Student: The target is a YhcH/YjgK/YiaL family protein from Synergistota.

Target sequence: MIYDTIDNFIKELPKFLPRAAELSAFLAAAREKSFDELEGADFSPLDLRFGEYDTKPAEEIPFEAHKRYWDLQIVVEGEELIGYAPLESLSPKTPYDEENDVAFYEGEGQELKLARGLAILLAPWEGHRPGTSAGKTPRHVRKIVVKLPWRP

Starting minibinder: SEEEREEAEEAREARYRRLRRRVTELFRRLHELAKAGATEEELEDLVEEFNETMEEMEEVEEEAARQ

Here is the predicted structure of the unmutated complex.
């Protein structure tokens, strides 16, 4: 797991990930542009998942992990907490859903803030719990997840 | 035997977990050095180690697929 600013991510990290040139261009745009501008632009062939939701209490959201993709998660508007844990420290809750590339888990982890200018990179074996509340009131979040193919 | 198969599977899973941890640590080190301004030449040995570790992971996955 790598958690840092977009400014630090863009330095050299894309060179070690698939779609390096396109990823670098996307990260540069994500520093400056709004969610709507990013959704309206063309970053093909990057697999970008645009999402919008209100945060929930952590007890309502399970941990999850994937097998086929790295996740690079970027909150563009609003803020959320994302829980992180090594998959080995979590207990399986659901079987792996091959169609959706996801399995759910129970456990505890480190809470990290996602807001504009911050990003988190998650490997397939890394558990995460996105979209939780930092305070008492649900927050509206607009987020982009970059799905990058797992190389092995 | 069934015991031999279970032992081999456990060993393979343990090796895969070690390799995943190593990949994660090497990737973090690559990021920290790059953030500090390291050049491609300064990263070369670490990149080679990362690629070797990725190749080992591919071998483990291929072995599992053959069994």
């Amino acid at each position: 797991m790598i958690y840092d600013t977009i400014d630090n991510f863009i330095k050299e990290l894309p060179k070690f990930l698939p779609r390096a040139a396109e990823l670098s261009a996307f990260l540069a745009a994500a520093r400056e542009k709004s969610f709507d501008e990013l959704e309206g632009a063309d970053f093909s062939p990057l697999d970008l998942r645009f999402g919008e939701y209100d945060t929930k209490p952590a007890e309502e959201i399970p941990f999850e992990a994937h097998k086929r993709y790295w996740d690079l998660q970027i909150v563009v508007e609003g803020e959320e907490l994302i829980g992180y844990a090594p998959l080995e420290s979590l207990s399986p809750k659901t079987p792996y859903d091959e169609e959706n590339d996801v399995a759910f888990y129970e456990g505890e982890g480190q809470e990290l803030k996602l807001a504009r200018g911050l990003a988190i990179l998650l490997a397939p074996w890394e558990g995460h719990r996105p979209g939780t509340s930092a305070g008492k009131t649900p927050r509206h979040v607009r987020k982009i997840v970059v799905k990058l193919p797992w190389r092995p | 035997s069934e015991e031999e198969r279970e032992e081999a599977e456990e060993a393979r899973e343990a090796r895969y977990r070690r390799l995943r941890r190593r990949v994660t640590e090497l990737f973090r080190r690559l990021h920290e050095l790059a953030k500090a301004g390291a050049t491609e030449e300064e990263l070369e040995d670490l990149v080679e180690e990362f690629n070797e570790t990725m190749e080992e992971m591919e071998e483990v996955e291929e072995e599992a697929a053959r069994q």

Every structure and outcome here is a prediction, and none rests on a binding measurement.

What happens in the first trial, with aspartate in place of the binder's Phe27 and asparagine in place of its Lys35?

Tutor: The calculation strongly disfavors the pair. On the binder's first helix, Phe27 fills a hydrophobic patch made of the target's Ile2, Leu13, Phe16, Leu17, Trp70 and Leu121, while Lys35 forms a salt bridge with target Asp4. The variant cannot be placed reliably. Burying a charge and losing the bridge could both cost something, but their effects cannot be separated.

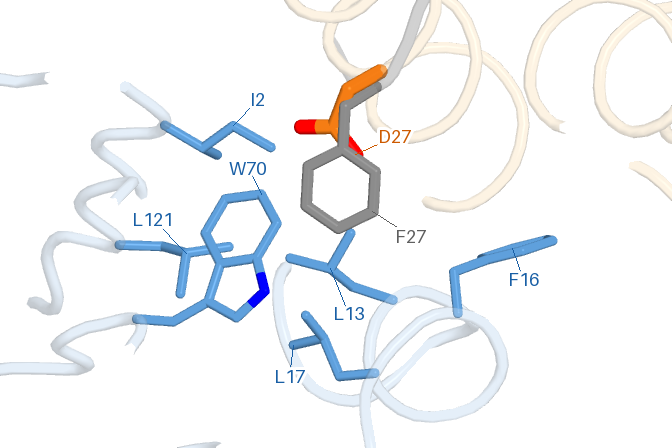
Aspartate (new, orange) in place of Phe27 (old, gray), overlaid on the earlier pose, with target residues including Ile2, Phe16 and Trp70 in blue. Each close-up shows one of several predicted models, with close polar atoms joined by dashes; the description keeps to bonds found in a majority of the models.

Student: What about glutamate in place of Arg17 and lysine in place of Glu58?

Tutor: This variant is less likely to bind, by the model. Binder Arg17 has no steady partner, and Glu58, on the second helix, only grazes target Arg151. Lysine might repel that arginine, but with no dependable pose this is a guess.

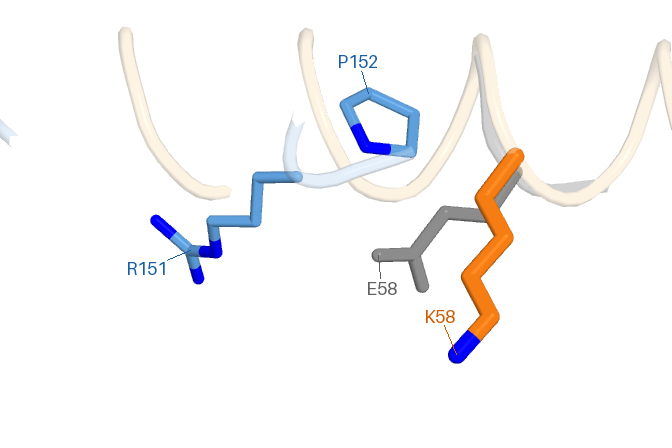
Lysine in place of Glu58, overlaid on the earlier pose, near target Arg151 and Pro152.

Student: And glutamine in place of Leu30, with tyrosine in place of Lys35?

Tutor: These are predicted to be harmful. Binder Leu30 originally rests against target Phe16, and Lys35 reaches target Asp4 and Asn8. The variant's placement is uncertain, but a polar amide probably suits that ring less well, and tyrosine cannot supply lysine's charge.

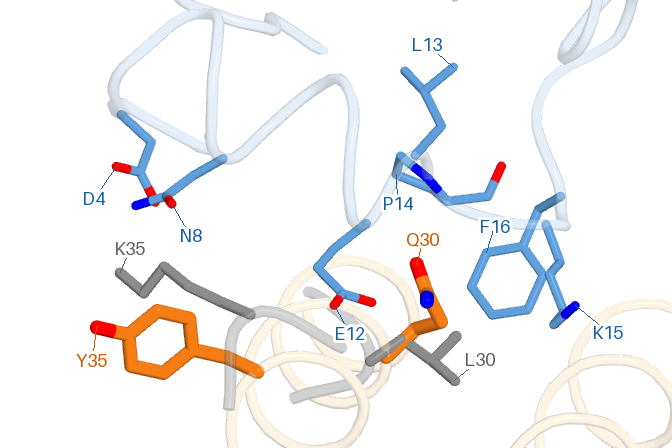
Glutamine in place of Leu30 and tyrosine in place of Lys35, with target residues including Asp4, Asn8 and Phe16.

Student: How does tyrosine in place of Arg20 fare, with asparagine in place of Ala34?

Tutor: The calculation disfavors it, so the starting design remains the incumbent, the best so far. In that design, Arg20 lies against target Trp125 and Ala34 against target Glu12. A rigid ring or a larger amide may fit those spots poorly, though no trustworthy pose emerges to show it.

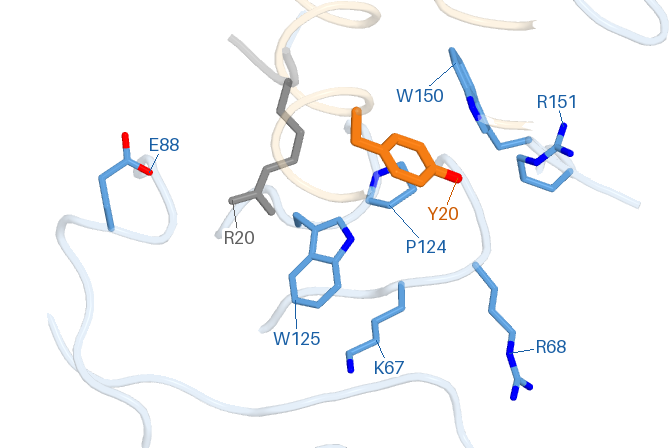
Tyrosine in place of Arg20, with target residues including Pro124, Trp125 and Trp150.

Student: What comes of glutamine in place of Arg20 and proline in place of Glu40?

Tutor: The pair is predicted to be helpful, and this variant becomes the incumbent. Binder Gln20 keeps the contact with target Trp125. Pro40 gives up a salt bridge to target Lys15, while binder Arg21 gains one to target Glu88. Proline often suits the start of a helix, where position 40 sits, but either replacement could be responsible.

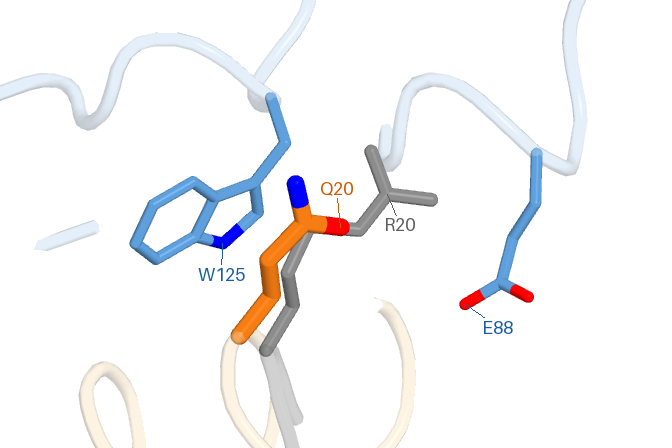
Glutamine in place of Arg20, beside target Glu88 and Trp125.

Student: Suppose the binder has valine in place of Tyr16 and glutamate in place of Lys35?

Tutor: By the model, it is much less likely to bind. Binder Tyr16 only brushes target Trp150, whereas Lys35 pairs with target Asp4. The variant has no reliable pose. Turning that attraction into repulsion is a plausible cause, although valine is also a poor helix former.

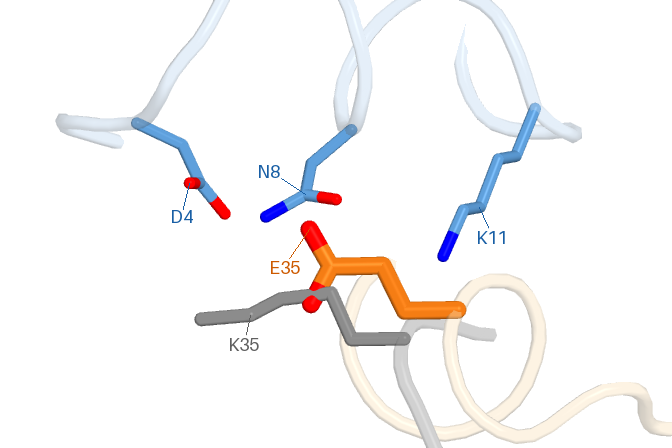
Glutamate in place of Lys35, near target Asp4, Asn8 and Lys11.

Student: What about valine in place of both Phe27 and Glu58?

Tutor: The calculation favors this, and both are carried forward. Val27 reaches less of the hydrophobic patch than phenylalanine does, but still meets target Ile2, Phe16 and Trp70. Val58 settles against target Trp150 and Arg151, where glutamate has no steady contact in the previous incumbent.

Elsewhere, binder Phe50 gains contact with target Phe16 and Trp70, perhaps using the vacated room. Binder Gln20 gains a backbone hydrogen bond with target Trp125, while binder Glu61 loses its hydrogen bond to target Trp150. Neither valine can take sole credit.

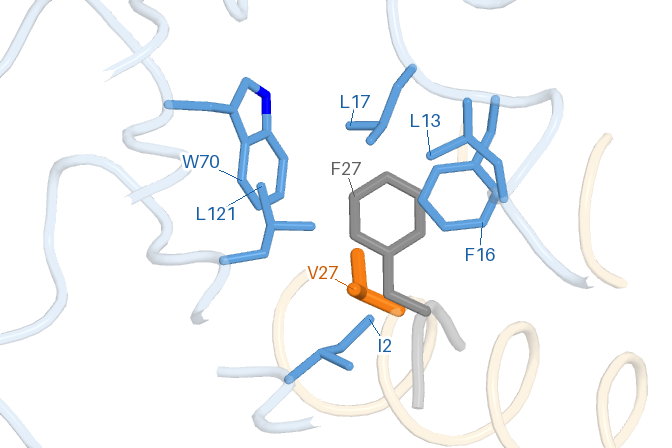
Valine in place of Phe27, among target residues including Ile2, Phe16 and Trp70.

Student: And valine in place of Ala34, with threonine in place of Val58?

Tutor: That combination is predicted to be harmful. Val34 adds contact with target Lys11, but Thr58 keeps only target Arg151, losing Trp150. Binder Val27 and Phe50 both leave target Phe16, and binder Arg21 loses its salt bridge. Extra bulk at position 34 may shift the helix, or the polar threonine may suit the tryptophan less well.

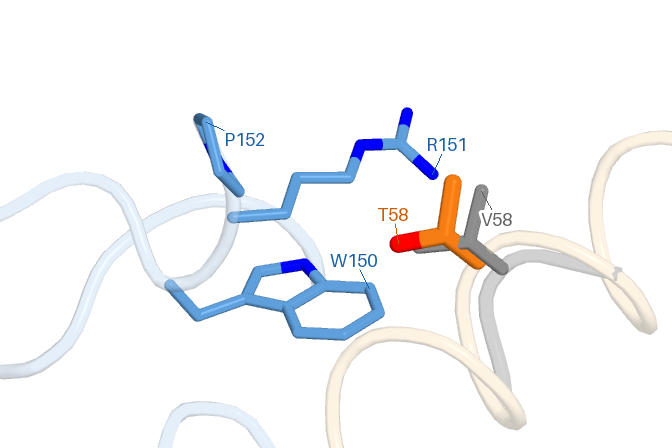
Threonine in place of Val58, beside target Trp150, Arg151 and Pro152.

Student: What does phenylalanine in place of His31 do?

Tutor: It makes the design more likely to bind, by the model, and joins the incumbent. Histidine touches target Ile2 and hydrogen bonds to Asp4. Phenylalanine gives up that bond but nestles among the target's Ile2, Asp4, Asn8, Phe9, Glu12, Leu13 and Phe16. Binder Ala34 also gains contact with target Lys15 and Phe16, including a backbone hydrogen bond to the lysine, although binder Val27 and Phe50 lose touch with that Phe16. The broader packing appears to outweigh these losses.

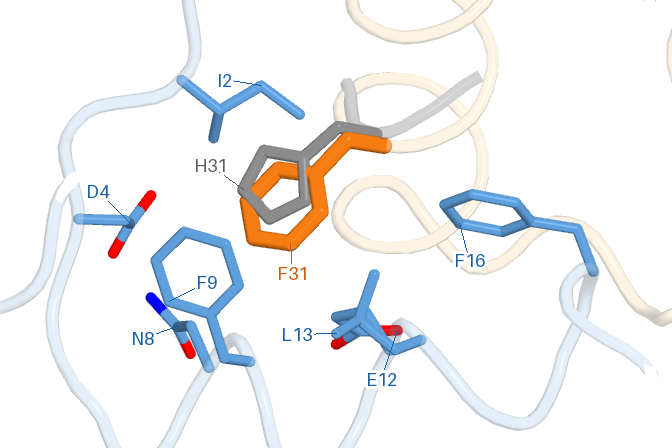
Phenylalanine in place of His31, among target residues including Ile2, Asp4, Phe9 and Leu13.

Student: How about alanine in place of Asn51?

Tutor: It is predicted to be harmless but no help, so the incumbent stands. Neither side chain at this second-helix position steadily touches the target, which may explain the indifference. Binder Met54 loses contact with target Arg151 at no evident cost.

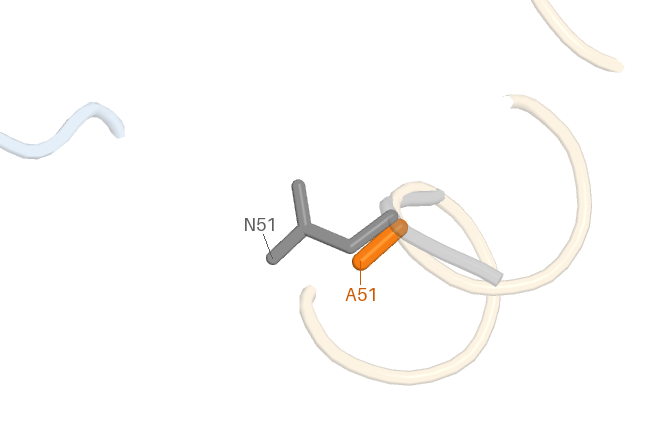
Alanine in place of Asn51, with no target residue near enough to draw.

Student: And glutamine in place of Arg28?

Tutor: The calculation has no real preference, and arginine stays. It only skims target Met1 and Ile2, whereas glutamine hydrogen bonds to the Met1 backbone. Meanwhile, binder Ala34 stops packing against target Lys15. A new hydrogen bond need not be a net gain, perhaps because water satisfies the same groups.

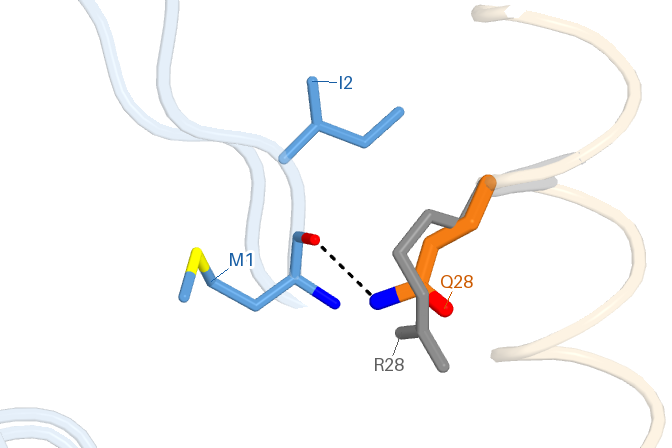
Glutamine in place of Arg28, beside target Met1 and Ile2.

Student: What follows from tyrosine in place of Gln20 and valine in place of Arg28?

Tutor: They are predicted to be very harmful. Tyr20 spreads across target Pro124, Trp125 and Trp150, and Val28 meets target Ile2. Yet target Trp125, despite a new contact from binder Arg17, loses its hydrogen bonds with binder positions 20 and 24 and its packing with binder Val23. The large ring may disrupt that arrangement, though the valine could contribute.

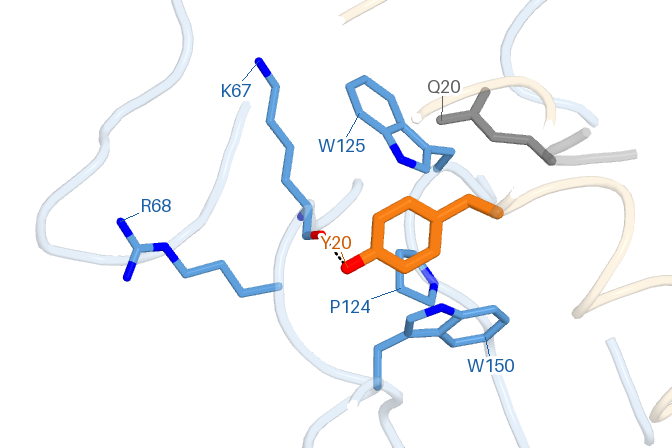
Tyrosine in place of Gln20, with target residues including Pro124, Trp125 and Trp150.

Student: What about tryptophan in place of Arg28 and tyrosine in place of Val58?

Tutor: This pair is disfavored by the calculation. Trp28, like arginine, hardly reaches target Met1 and Ile2. Tyr58 hydrogen bonds to the backbone of target Trp150 and leans on Arg151, which valine only grazes in the incumbent. However, binder Ala34 loses its hold on target Lys15 and Phe16, suggesting that a gain at one end of the interface costs the other.

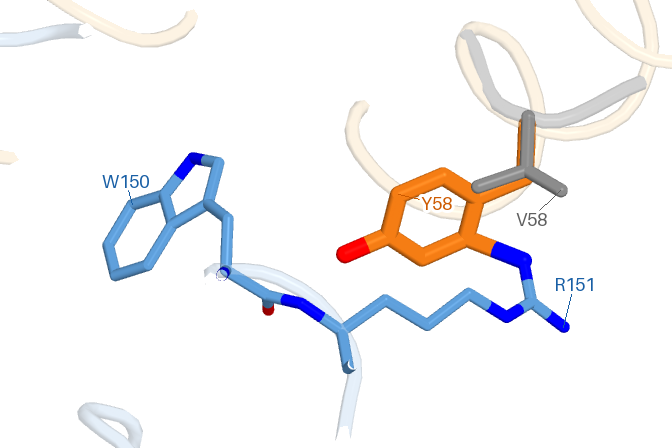
Tyrosine in place of Val58, beside target Trp150 and Arg151.

Student: How do leucine in place of Val23 and valine in place of Leu30 fare?

Tutor: The model makes this variant far less likely to bind. Position 23 keeps target Trp125 but trades Trp70 for Trp150. Val30 still touches target Phe16, and binder Val27 regains it, but Ala34 again parts from target Lys15 and Phe16. Both replacements are hydrophobic, so shape seems to matter, though the contacts do not fully explain so large a drop.

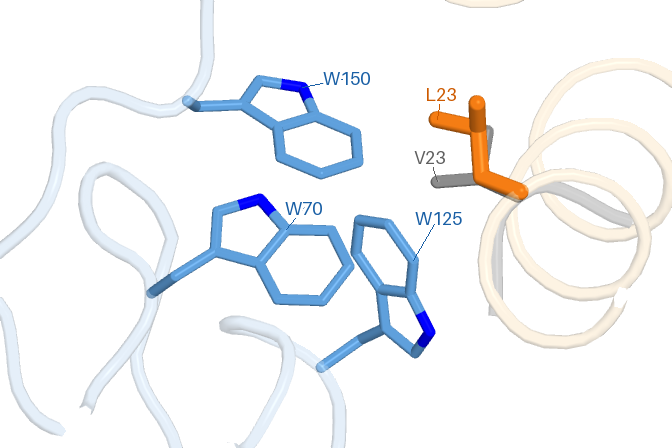
Leucine in place of Val23, among target Trp70, Trp125 and Trp150.

Student: And isoleucine in place of Gln20?

Tutor: Binding is about equally likely, by the model, so glutamine is retained. Isoleucine still lies against target Trp125 without the backbone hydrogen bond, and binder Met54 now touches that tryptophan too. The added nonpolar contact may offset the lost bond.

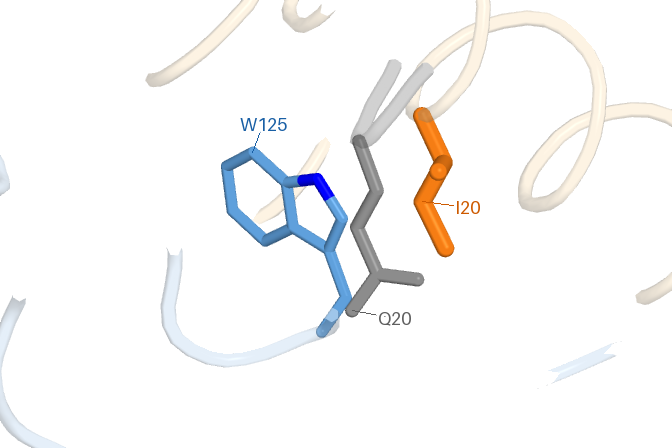
Isoleucine in place of Gln20, beside target Trp125.

Student: What happens with serine in place of Val47?

Tutor: The replacement is favored by the calculation and is kept. On the second helix, valine presses against target Phe16, which serine scarcely reaches. Binder Phe50 regains that ring as binder Phe31 leaves it. Binder Thr24 picks up target Glu126, and Ala34 loses target Lys15. A smaller side chain may let its neighbors settle differently, since serine offers little direct contact.

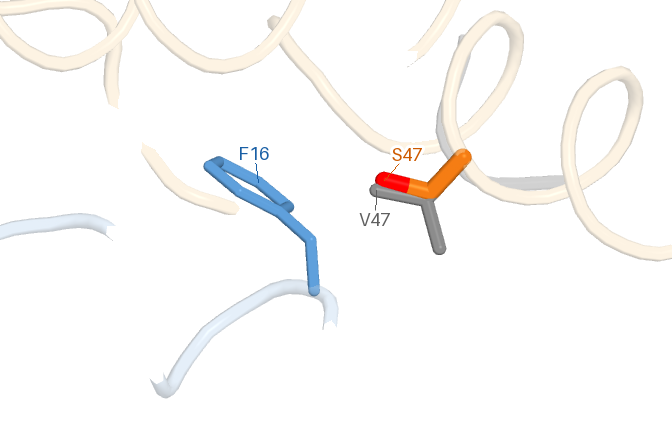
Serine in place of Val47, beside target Phe16.

Student: Which design comes out best overall?

Tutor: This last incumbent, which the model finds far more likely to bind than the start. It carries Gln20, Val27, Phe31, Pro40, Ser47 and Val58, and its interface is predicted with confidence.

Final sequence: SEEEREEAEEAREARYRRLQRRVTELVRRLFELAKAGATPEELEDLSEEFNETMEEMVEVEEEAARQ

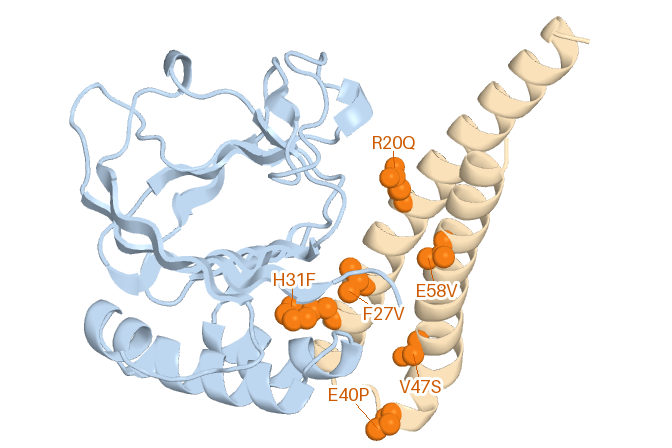
The final complex, with the target pale blue, the binder pale orange and the side chains that differ from the start as orange spheres.

Student: So what does this target want from a binder?

Tutor: The predictions favor a closely fitted hydrophobic face. On the first helix, that means an aromatic ring at 31 against target Ile2, Phe9 and Leu13, compact nonpolar residues at 23 and 27 against target Trp70, and Leu30 and a small Ala34 beside target Phe16. On the second, they favor a small serine at 47, with Phe50 covering target Phe16 and Trp70, and Met54, Met57 and Val58 around target Trp150.

At the edges, the favored design pairs Lys35 with target Asp4 and Glu61 with target Arg151, while Gln20 and Thr24 hydrogen bond to target Trp125. Isoleucine at 20, glutamine at 28 and alanine at 51 are tolerated.

The predictions argue against aspartate at 27, tyrosine at 20, larger residues at 23 or 34, and giving up Leu30, Lys35 or Val58. Those warnings all come from paired replacements, so they are less certain than the preferences for Phe31 and Ser47, each favored on its own.